# Changing a minibinder against an IDEAL domain-containing protein

The target is an IDEAL domain-containing protein from Paenibacillus.

Target sequence: MSLREMQVVPGEWLERRIEEVRELEASETERYGIVKDEETGEHYLHYRYIHRDVAAGGAESAYHQLMPLETDEVLDLMFNGAPYRYPEAWRRAYLRNGPNDRYVWFDPAPALEVDEGEREAERIRKTLLEFKRQGSYDPKDVERLLRELDSNDED

Starting binder sequence: GPERSKLRKLLERAAREADSGEEALQNLRDYARIAGSSFPSLIALLEIIDDPEEFFRGLVEVVRAQQ

Co-folded model of the target and the binder:
């Protein structure tokens, strides 16, 4: 039975099935890898990170995310420098651990669409504020503003 | 991006169809009333530009020079 068919996955069940086949990156607080479900042969991008709760005396919690990979994506990660970093590369549903050592599916697509629209509007607001600060409404300055509104460059 | 493209196209259309900056501004205020929060960059423009009539006079001149 594929993990993709389950709404909730117990953590101990996941631990028995998942084996790491490639480490992509590791640091003191973060780890990226490619893992395989040994029962189905399915692969996942795995992200593990550690959160230290200063208010609770520096207690550490480990968090895990697993995003399904197709065969060509596995090859791209291994051989073609495909991006894998959270959150930028994590743009479709992935499994993440929650309370009571249970993993649940999270779909970021609806929130990402709202966030992109809000980020674009905020960038436009900043451009407009800079234009206002310049204090000129001459046609050449208005034309420059219109060109800046077409730009995809965030600088 | 879609928000920037939508705002630019609306500004150019309003300027092309208006006889003056005052008319362009009124047309955009009317559209902002209809669109509401679904067009946040237009709302931001109308809130931020402190002399909108002068701004839209310049806009009309730019757009007409391109035709």
């Amino acid at each position: 039975m594929s993990l993709r068919e389950m709404q909730v996955v117990p953590g101990e069940w996941l631990e028995r099935r998942i084996e790491e086949v490639r480490e992509l990156e590791a640091s003191e607080t973060e780890r990226y890898g490619i893992v395989k479900d040994e029962e189905t042969g399915e692969h996942y991008l795995h992200y593990r990170y550690i959160h230290r709760d200063v208010a609770a005396g520096g207690a550490e919690s480990a968090y895990h995310q697993l995003m399904p990979l197709e065969t060509d994506e596995v090859l791209d990660l291994m051989f073609n420098g495909a991006p894998y970093r959270y959150p930028e590369a994590w743009r479709r549903a992935y499994l993440r651990n929650g309370p009571n050592d249970r993993y649940v599916w999270f779909d970021p697509a609806p929130a990402l669409e709202v966030d992109e629209g809000e980020r674009e509007a905020e960038r436009i607001r900043k451009t407009l504020l800079e234009f206002k600060r310049q204090g000129s409404y001459d046609p050449k300055d208005v034309e420059r503003l219109l060109r800046e509104l077409d730009s995809n460059d965030e600088d | 991006g879609p928000e920037r493209s939508k705002l630019r196209k609306l500004l150019e259309r309003a300027a092309r169809e208006a006889d003056s900056g005052e008319e362009a501004l009124q047309n955009l205020r009317d559209y902002a009333r209809i669109a509401g929060s679904s067009f946040p960059s237009l709302i931001a423009l109308l809130e931020i530009i402190d002399d909108p009539e002068e701004f839209f006079r310049g806009l009309v001149e730019v757009v007409r020079a391109q035709q």

Every structure and binding outcome described here is computed, with no experimental measurement behind it.

Trial 1. K6R, in the binder's first helix, leaves predicted binding about the same. Arginine keeps the positive charge of lysine, and neither version has a reliable placement on the target from which to read contacts. The starting design remains the incumbent, the best design so far and the one on which the next change is made.

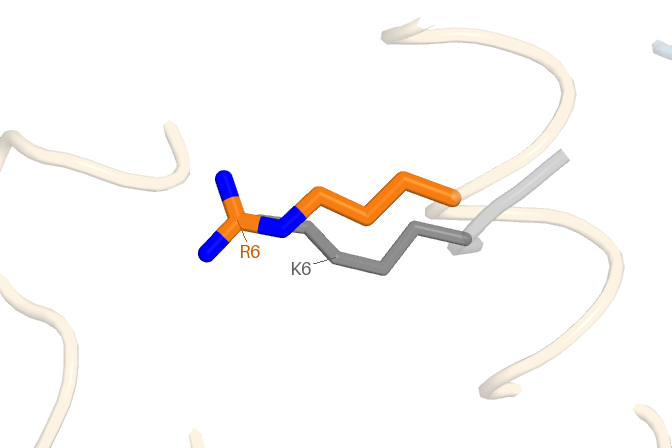
K6R has no target residue near enough to draw; the close-ups show the old side chain in gray, the new one in orange and any target residues in blue. Each close-up shows one of several predicted models, with close polar atoms joined by dashes; some don't hold up in repeat predictions, and the text doesn't count them.

Trial 2. P2A, in the binder's N-terminal loop, is predicted to be tolerated, without a gain. Removing the proline ring should free the backbone, but the binder's position stays uncertain and the change is not kept.

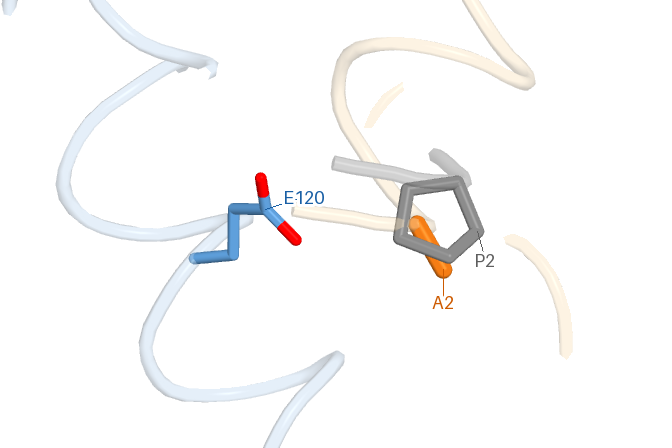
The binder's P2A change is shown with target E120.

Trial 3. With L59R, in helix 4, predicted affinity is lower. Neither design has a dependable pose, so contacts cannot explain the loss. A long, charged side chain may disturb packing that the nonpolar leucine supports, and L59 stays.

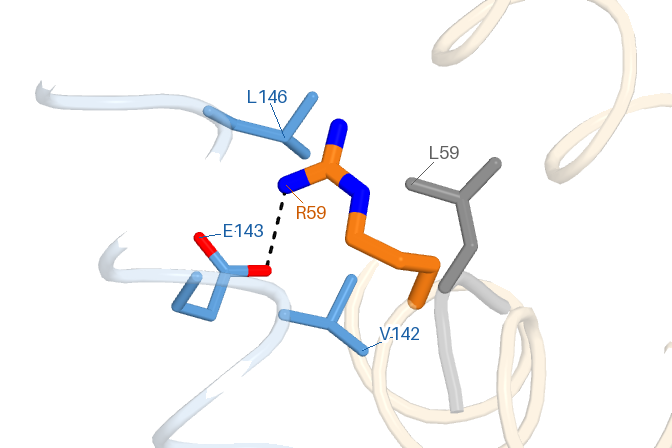
L59R is shown with target V142, E143 and L146.

Trial 4. E61A, also in helix 4, comes out about level with the incumbent in the prediction. Alanine suits a helix and removes a negative charge, but the docking remains unresolved and the change is set aside.

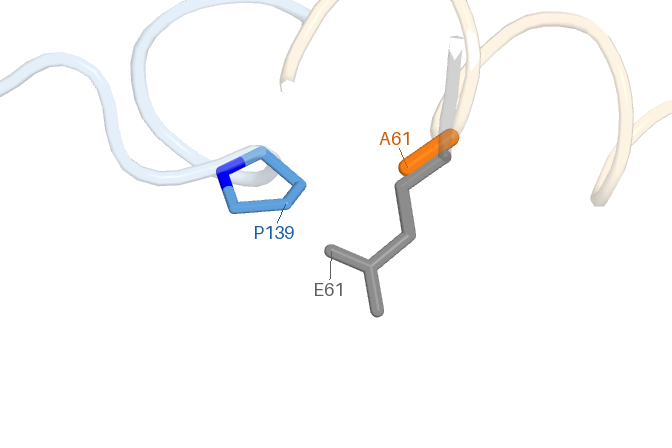
E61A appears with target P139.

Trial 5. E61Q makes little difference to predicted affinity. Glutamine keeps roughly the shape of glutamate without its charge, and again no clear pose emerges. Together with the alanine result, this suggests that the charge here is not what limits the starting design.

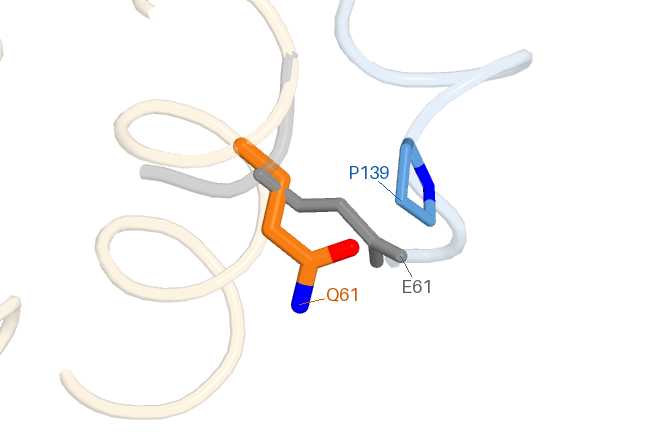
E61Q is drawn with target P139.

Trial 6. L59D is predicted to be damaging, with no trustworthy contacts to show why. Aspartate is short, charged and a poor helix former. Since both charges fare worse than leucine, the likeliest reading is that position 59 prefers a nonpolar side chain, whether for the fold or for the interface.

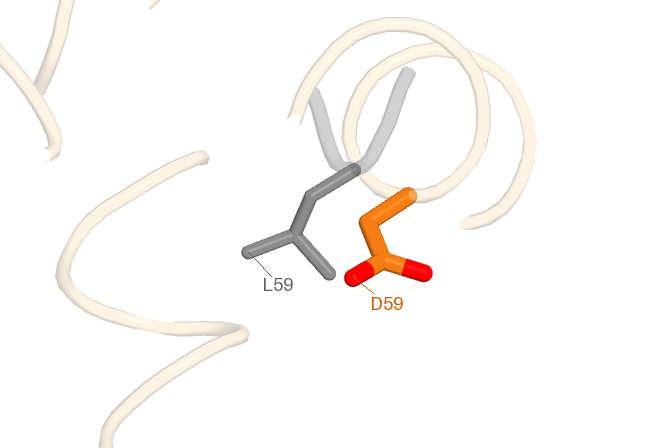
L59D is shown with the old binder laid onto the new pose and no target residue near enough to draw.

Trial 7. G1S, at the binder's N-terminus, leaves predicted binding essentially unchanged. Serine adds a small polar side chain where glycine has none, but the binder still finds no definite site, and G1 is retained.

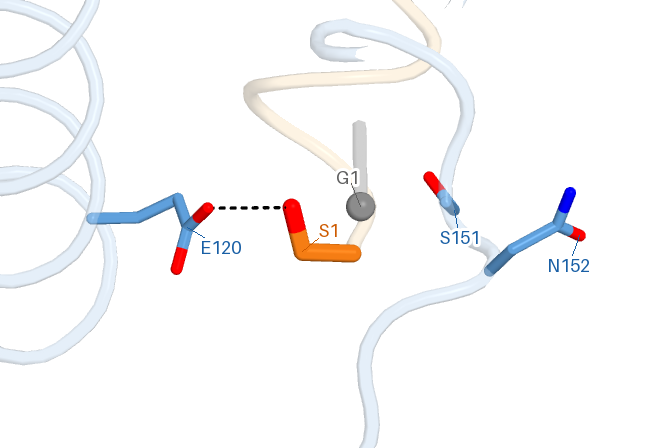
G1S is shown with target E120, S151 and N152.

Trial 8. The prediction treats Q66R, near the end of helix 4, as neutral. Exchanging an amide for a positive group leaves the pose as doubtful as before, and the incumbent stands.

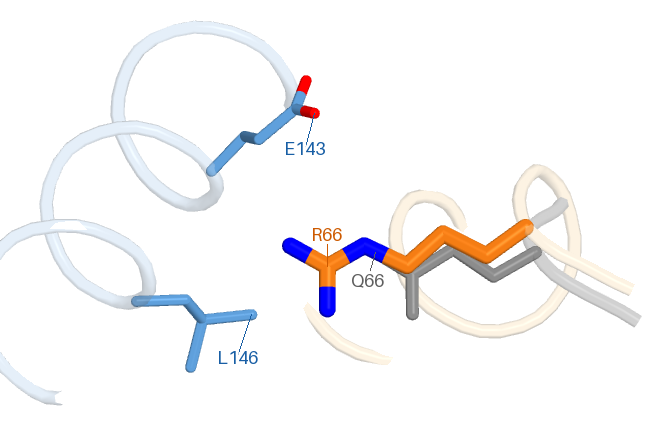
Q66R appears with target E143 and L146.

Trial 9. P2N is predicted to be tolerated but brings no advantage, so it is dropped. Rigid proline, small alanine and polar asparagine all perform alike at this loop position, and none gives a settled complex.

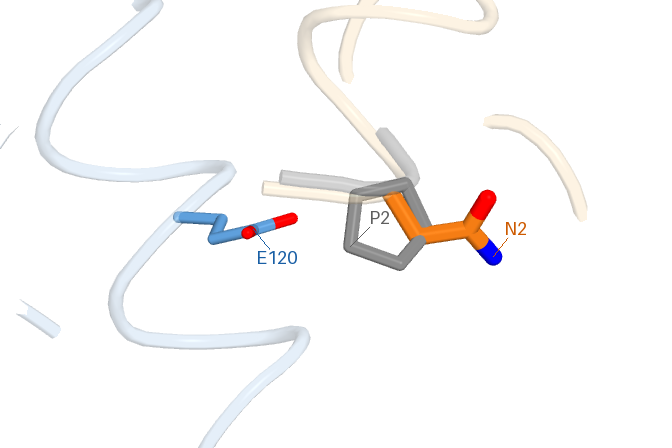
P2N is drawn with target E120.

Trial 10. After D51G, in the loop before helix 4, predicted affinity is about the same. Glycine removes a carboxylate and allows more backbone freedom. The placement is unreliable either way, and D51 stays.

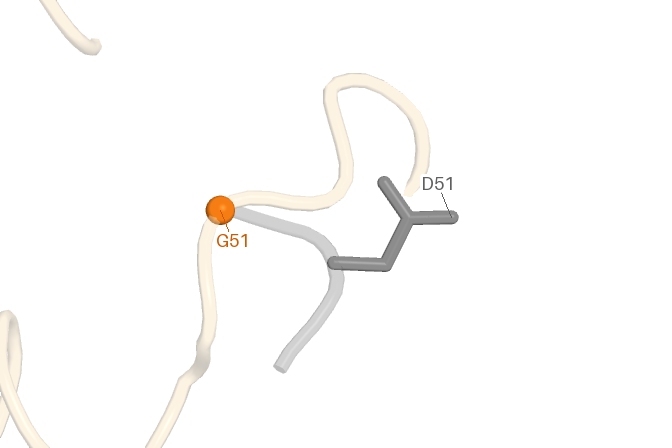
D51G is shown with the old binder superimposed on the new pose and no target residue within drawing range.

Trial 11. E17N, in helix 1, roughly ties with the incumbent in the prediction. As at positions 51 and 61, removing an acidic group does not produce a clear pose. The starting sequence is still the incumbent.

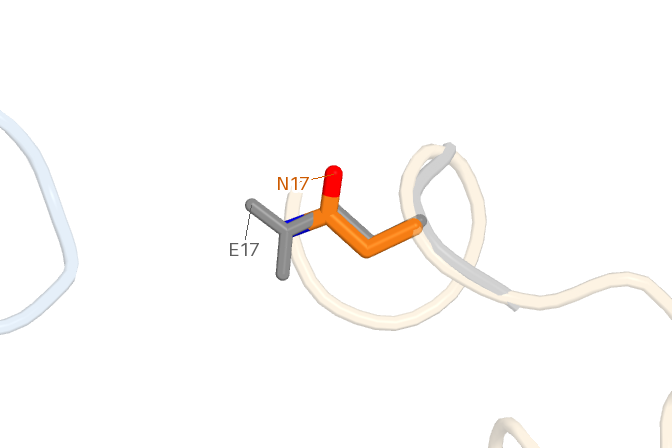
E17N is shown with the old binder overlaid on the new pose and no target residue close enough to include.

Trial 12. With E3R, in the N-terminal loop, predicted binding is far stronger, and this design becomes the incumbent. Where the glutamate version has no reliable pose, binder R3 makes a backbone-to-backbone hydrogen bond with target S151, forms a backbone hydrogen bond to target D153 and rests against that aspartate. This end of the target is acidic, carrying D150, D153 and E154, so reversing the charge plausibly turns repulsion into attraction. That is an inference, since R3 forms no salt bridge in the model.

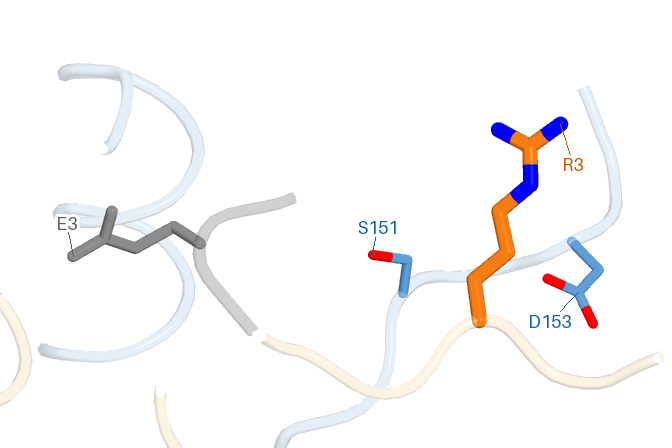
E3R is shown with target S151 and D153, with the old binder laid onto the new pose.

Trial 13. K6V, made on the E3R design, comes out behind in the prediction. Binder K6 only grazes target V114 and D115, whereas V6 lies against target D72 and D76 in a shifted pose. Binder R8 gains contact with target D150, and binder K9 forms a salt bridge with target D76 and touches N80. In exchange, binder R13 leaves target P110, binder D19 loses its salt bridge to target R102, and binder Q26 loses its hydrogen bond to the backbone of target N97. Arginine is tolerated here in the starting design, so the lost charge or valine's poorer fit to a helix may be responsible. K6 stays, a reminder that changing a lightly engaged residue can move the whole binder.

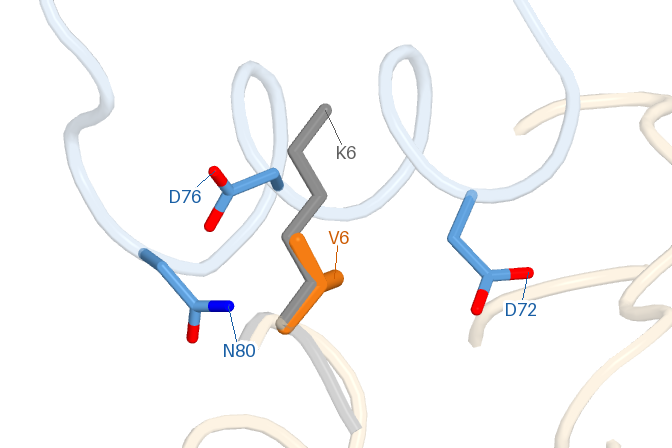
K6V is shown with target D72, D76 and N80, with the old binder overlaid on the new pose.

Trial 14. For R3Y, predicted affinity is far lower. The binder no longer has a dependable pose, so the contacts of R3 with target S151 and D153 have no clear counterpart. Tyrosine is large and has the same backbone groups, but it lacks a positive charge. Comparing glutamate, tyrosine and arginine suggests that charge matters more than bulk here, and R3 is kept.

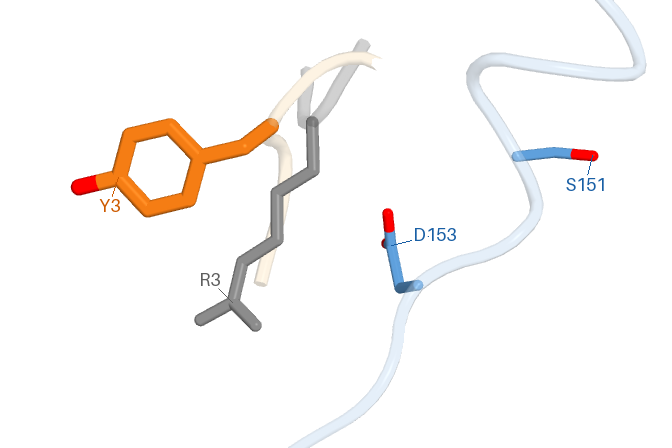
R3Y appears with target S151 and D153.

Trial 15. I34D, in helix 2, is predicted to be severely damaging. Binder I34 nestles against target F106, P108, A111 and L112, while D34 holds no consistent contact. The pose shifts, bringing binder P40 against target G117 and E118 and binder S41 against target A121. Binder R3 loses its backbone bond with target S151, and binder R8 and R13 leave target L149 and P110, respectively. A carboxylate is costly to strip of water, which probably makes it a poor partner for this nonpolar patch. I34 stays.

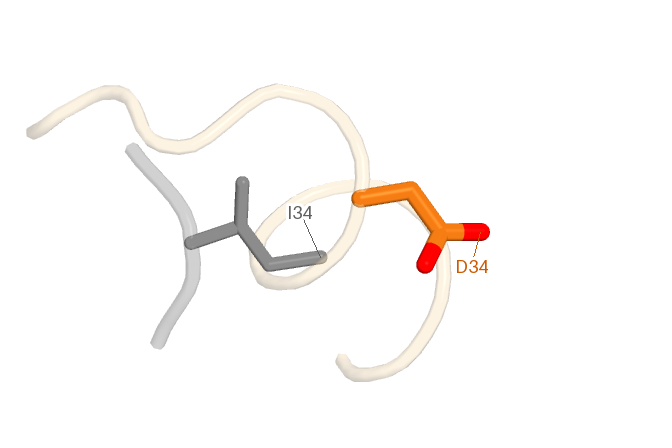
I34D is shown with the old binder superimposed on the new pose and no target residue near enough to draw.

Trial 16. G1M comes out far ahead in the prediction and joins E3R in the incumbent. Binder G1 only brushes target D153, and M1 does little more, brushing D153 and E154. Elsewhere, binder R33 gains a hydrogen bond to target Y49. Methionine adds a long, nonpolar side chain that might alter how the terminus settles, but these faint local contacts do not explain so large a gain. The neutral G1S change is an imperfect comparison because that design lacks R3.

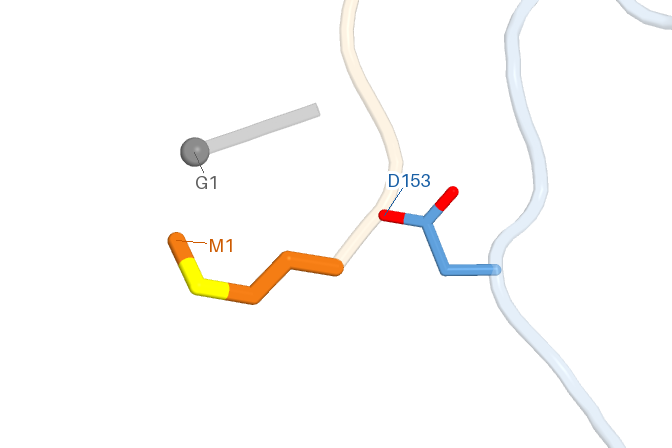
G1M is shown with target D153, with the old binder laid onto the new pose.

Trial 17. D30V, in helix 2, makes predicted binding far weaker. Binder D30 forms a salt bridge with target R96 and sits against F106. Valine still touches both but cannot pair with the arginine's charge. Binder N27 also loses contact with target F106, and the hydrogen bond from binder R33 to target Y49 disappears. The salt bridge may help hold this helix in place, and D30 is retained.

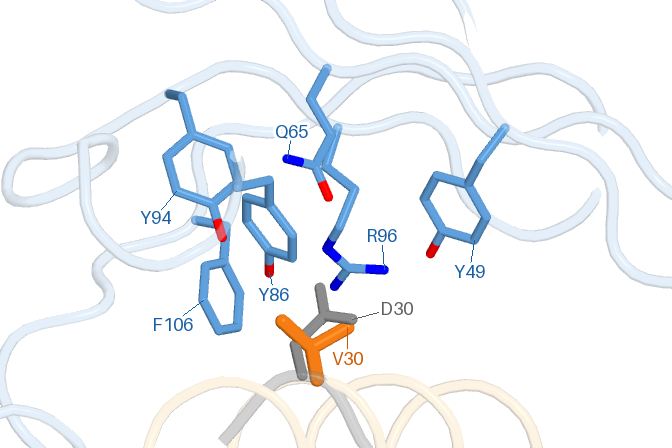
D30V is shown with target Y49, Q65, Y86, Y94, R96 and F106.

Trial 18. D30Y falls far behind the incumbent in the prediction. Tyrosine also lies against target R96 and F106 without the salt bridge, while binder Q26 loses its packing with R96 and binder N27 with F106. A small nonpolar side chain and a large aromatic one both do poorly, which points to the missing negative charge as the shared cause.

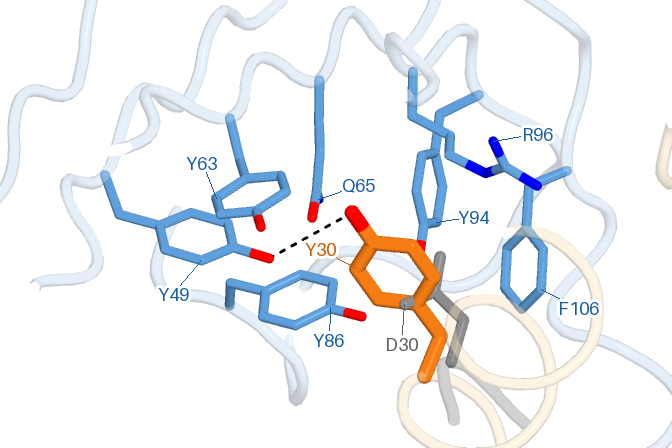
D30Y is shown among target residues including Y49, Y63, R96 and F106.

The best design overall is G1M/E3R, with a confidently modelled interface and predicted binding far stronger than that of the start.

Final binder sequence: MPRRSKLRKLLERAAREADSGEEALQNLRDYARIAGSSFPSLIALLEIIDDPEEFFRGLVEVVRAQQ

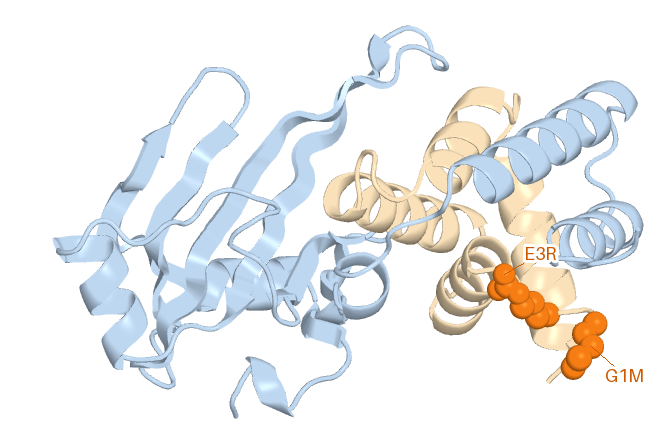
The whole final complex is shown with the target in pale blue, the binder in pale orange and the side chains that differ from the start as orange spheres.

At the binder's N-terminus, the predictions favor arginine at position 3, beside the target's acidic tail, over glutamate or tyrosine. With R3 present, they also favor methionine over glycine at position 1, for reasons that remain unclear. In helix 2 they favor a nonpolar side chain at position 34, where isoleucine meets target F106, P108, A111 and L112, and a negative one at position 30, where aspartate pairs with target R96. Leucine is preferred at position 59, which in the final complex lies against target V142 and L146.

Other modelled contacts broaden the interface, though no trial tests them directly. Binder L7, L11, L45, I48, I49, F55 and V62 cover a largely nonpolar target surface that includes I124, L128, F131, Y137, V142 and L146. Salt bridges join binder R8, R13, D19, E47 and D50 to target D150, D107, R102, R125 and K132, respectively.

The predictions argue against aspartate at binder position 34, either charge at 59, uncharged replacements at 30 and valine at 6. The changes tried at positions 2, 17, 51, 61 and 66 make little difference, but only in a binder without a settled pose. Those positions should not be assumed free to vary, since binder D51 and E61 both touch the target in the final model.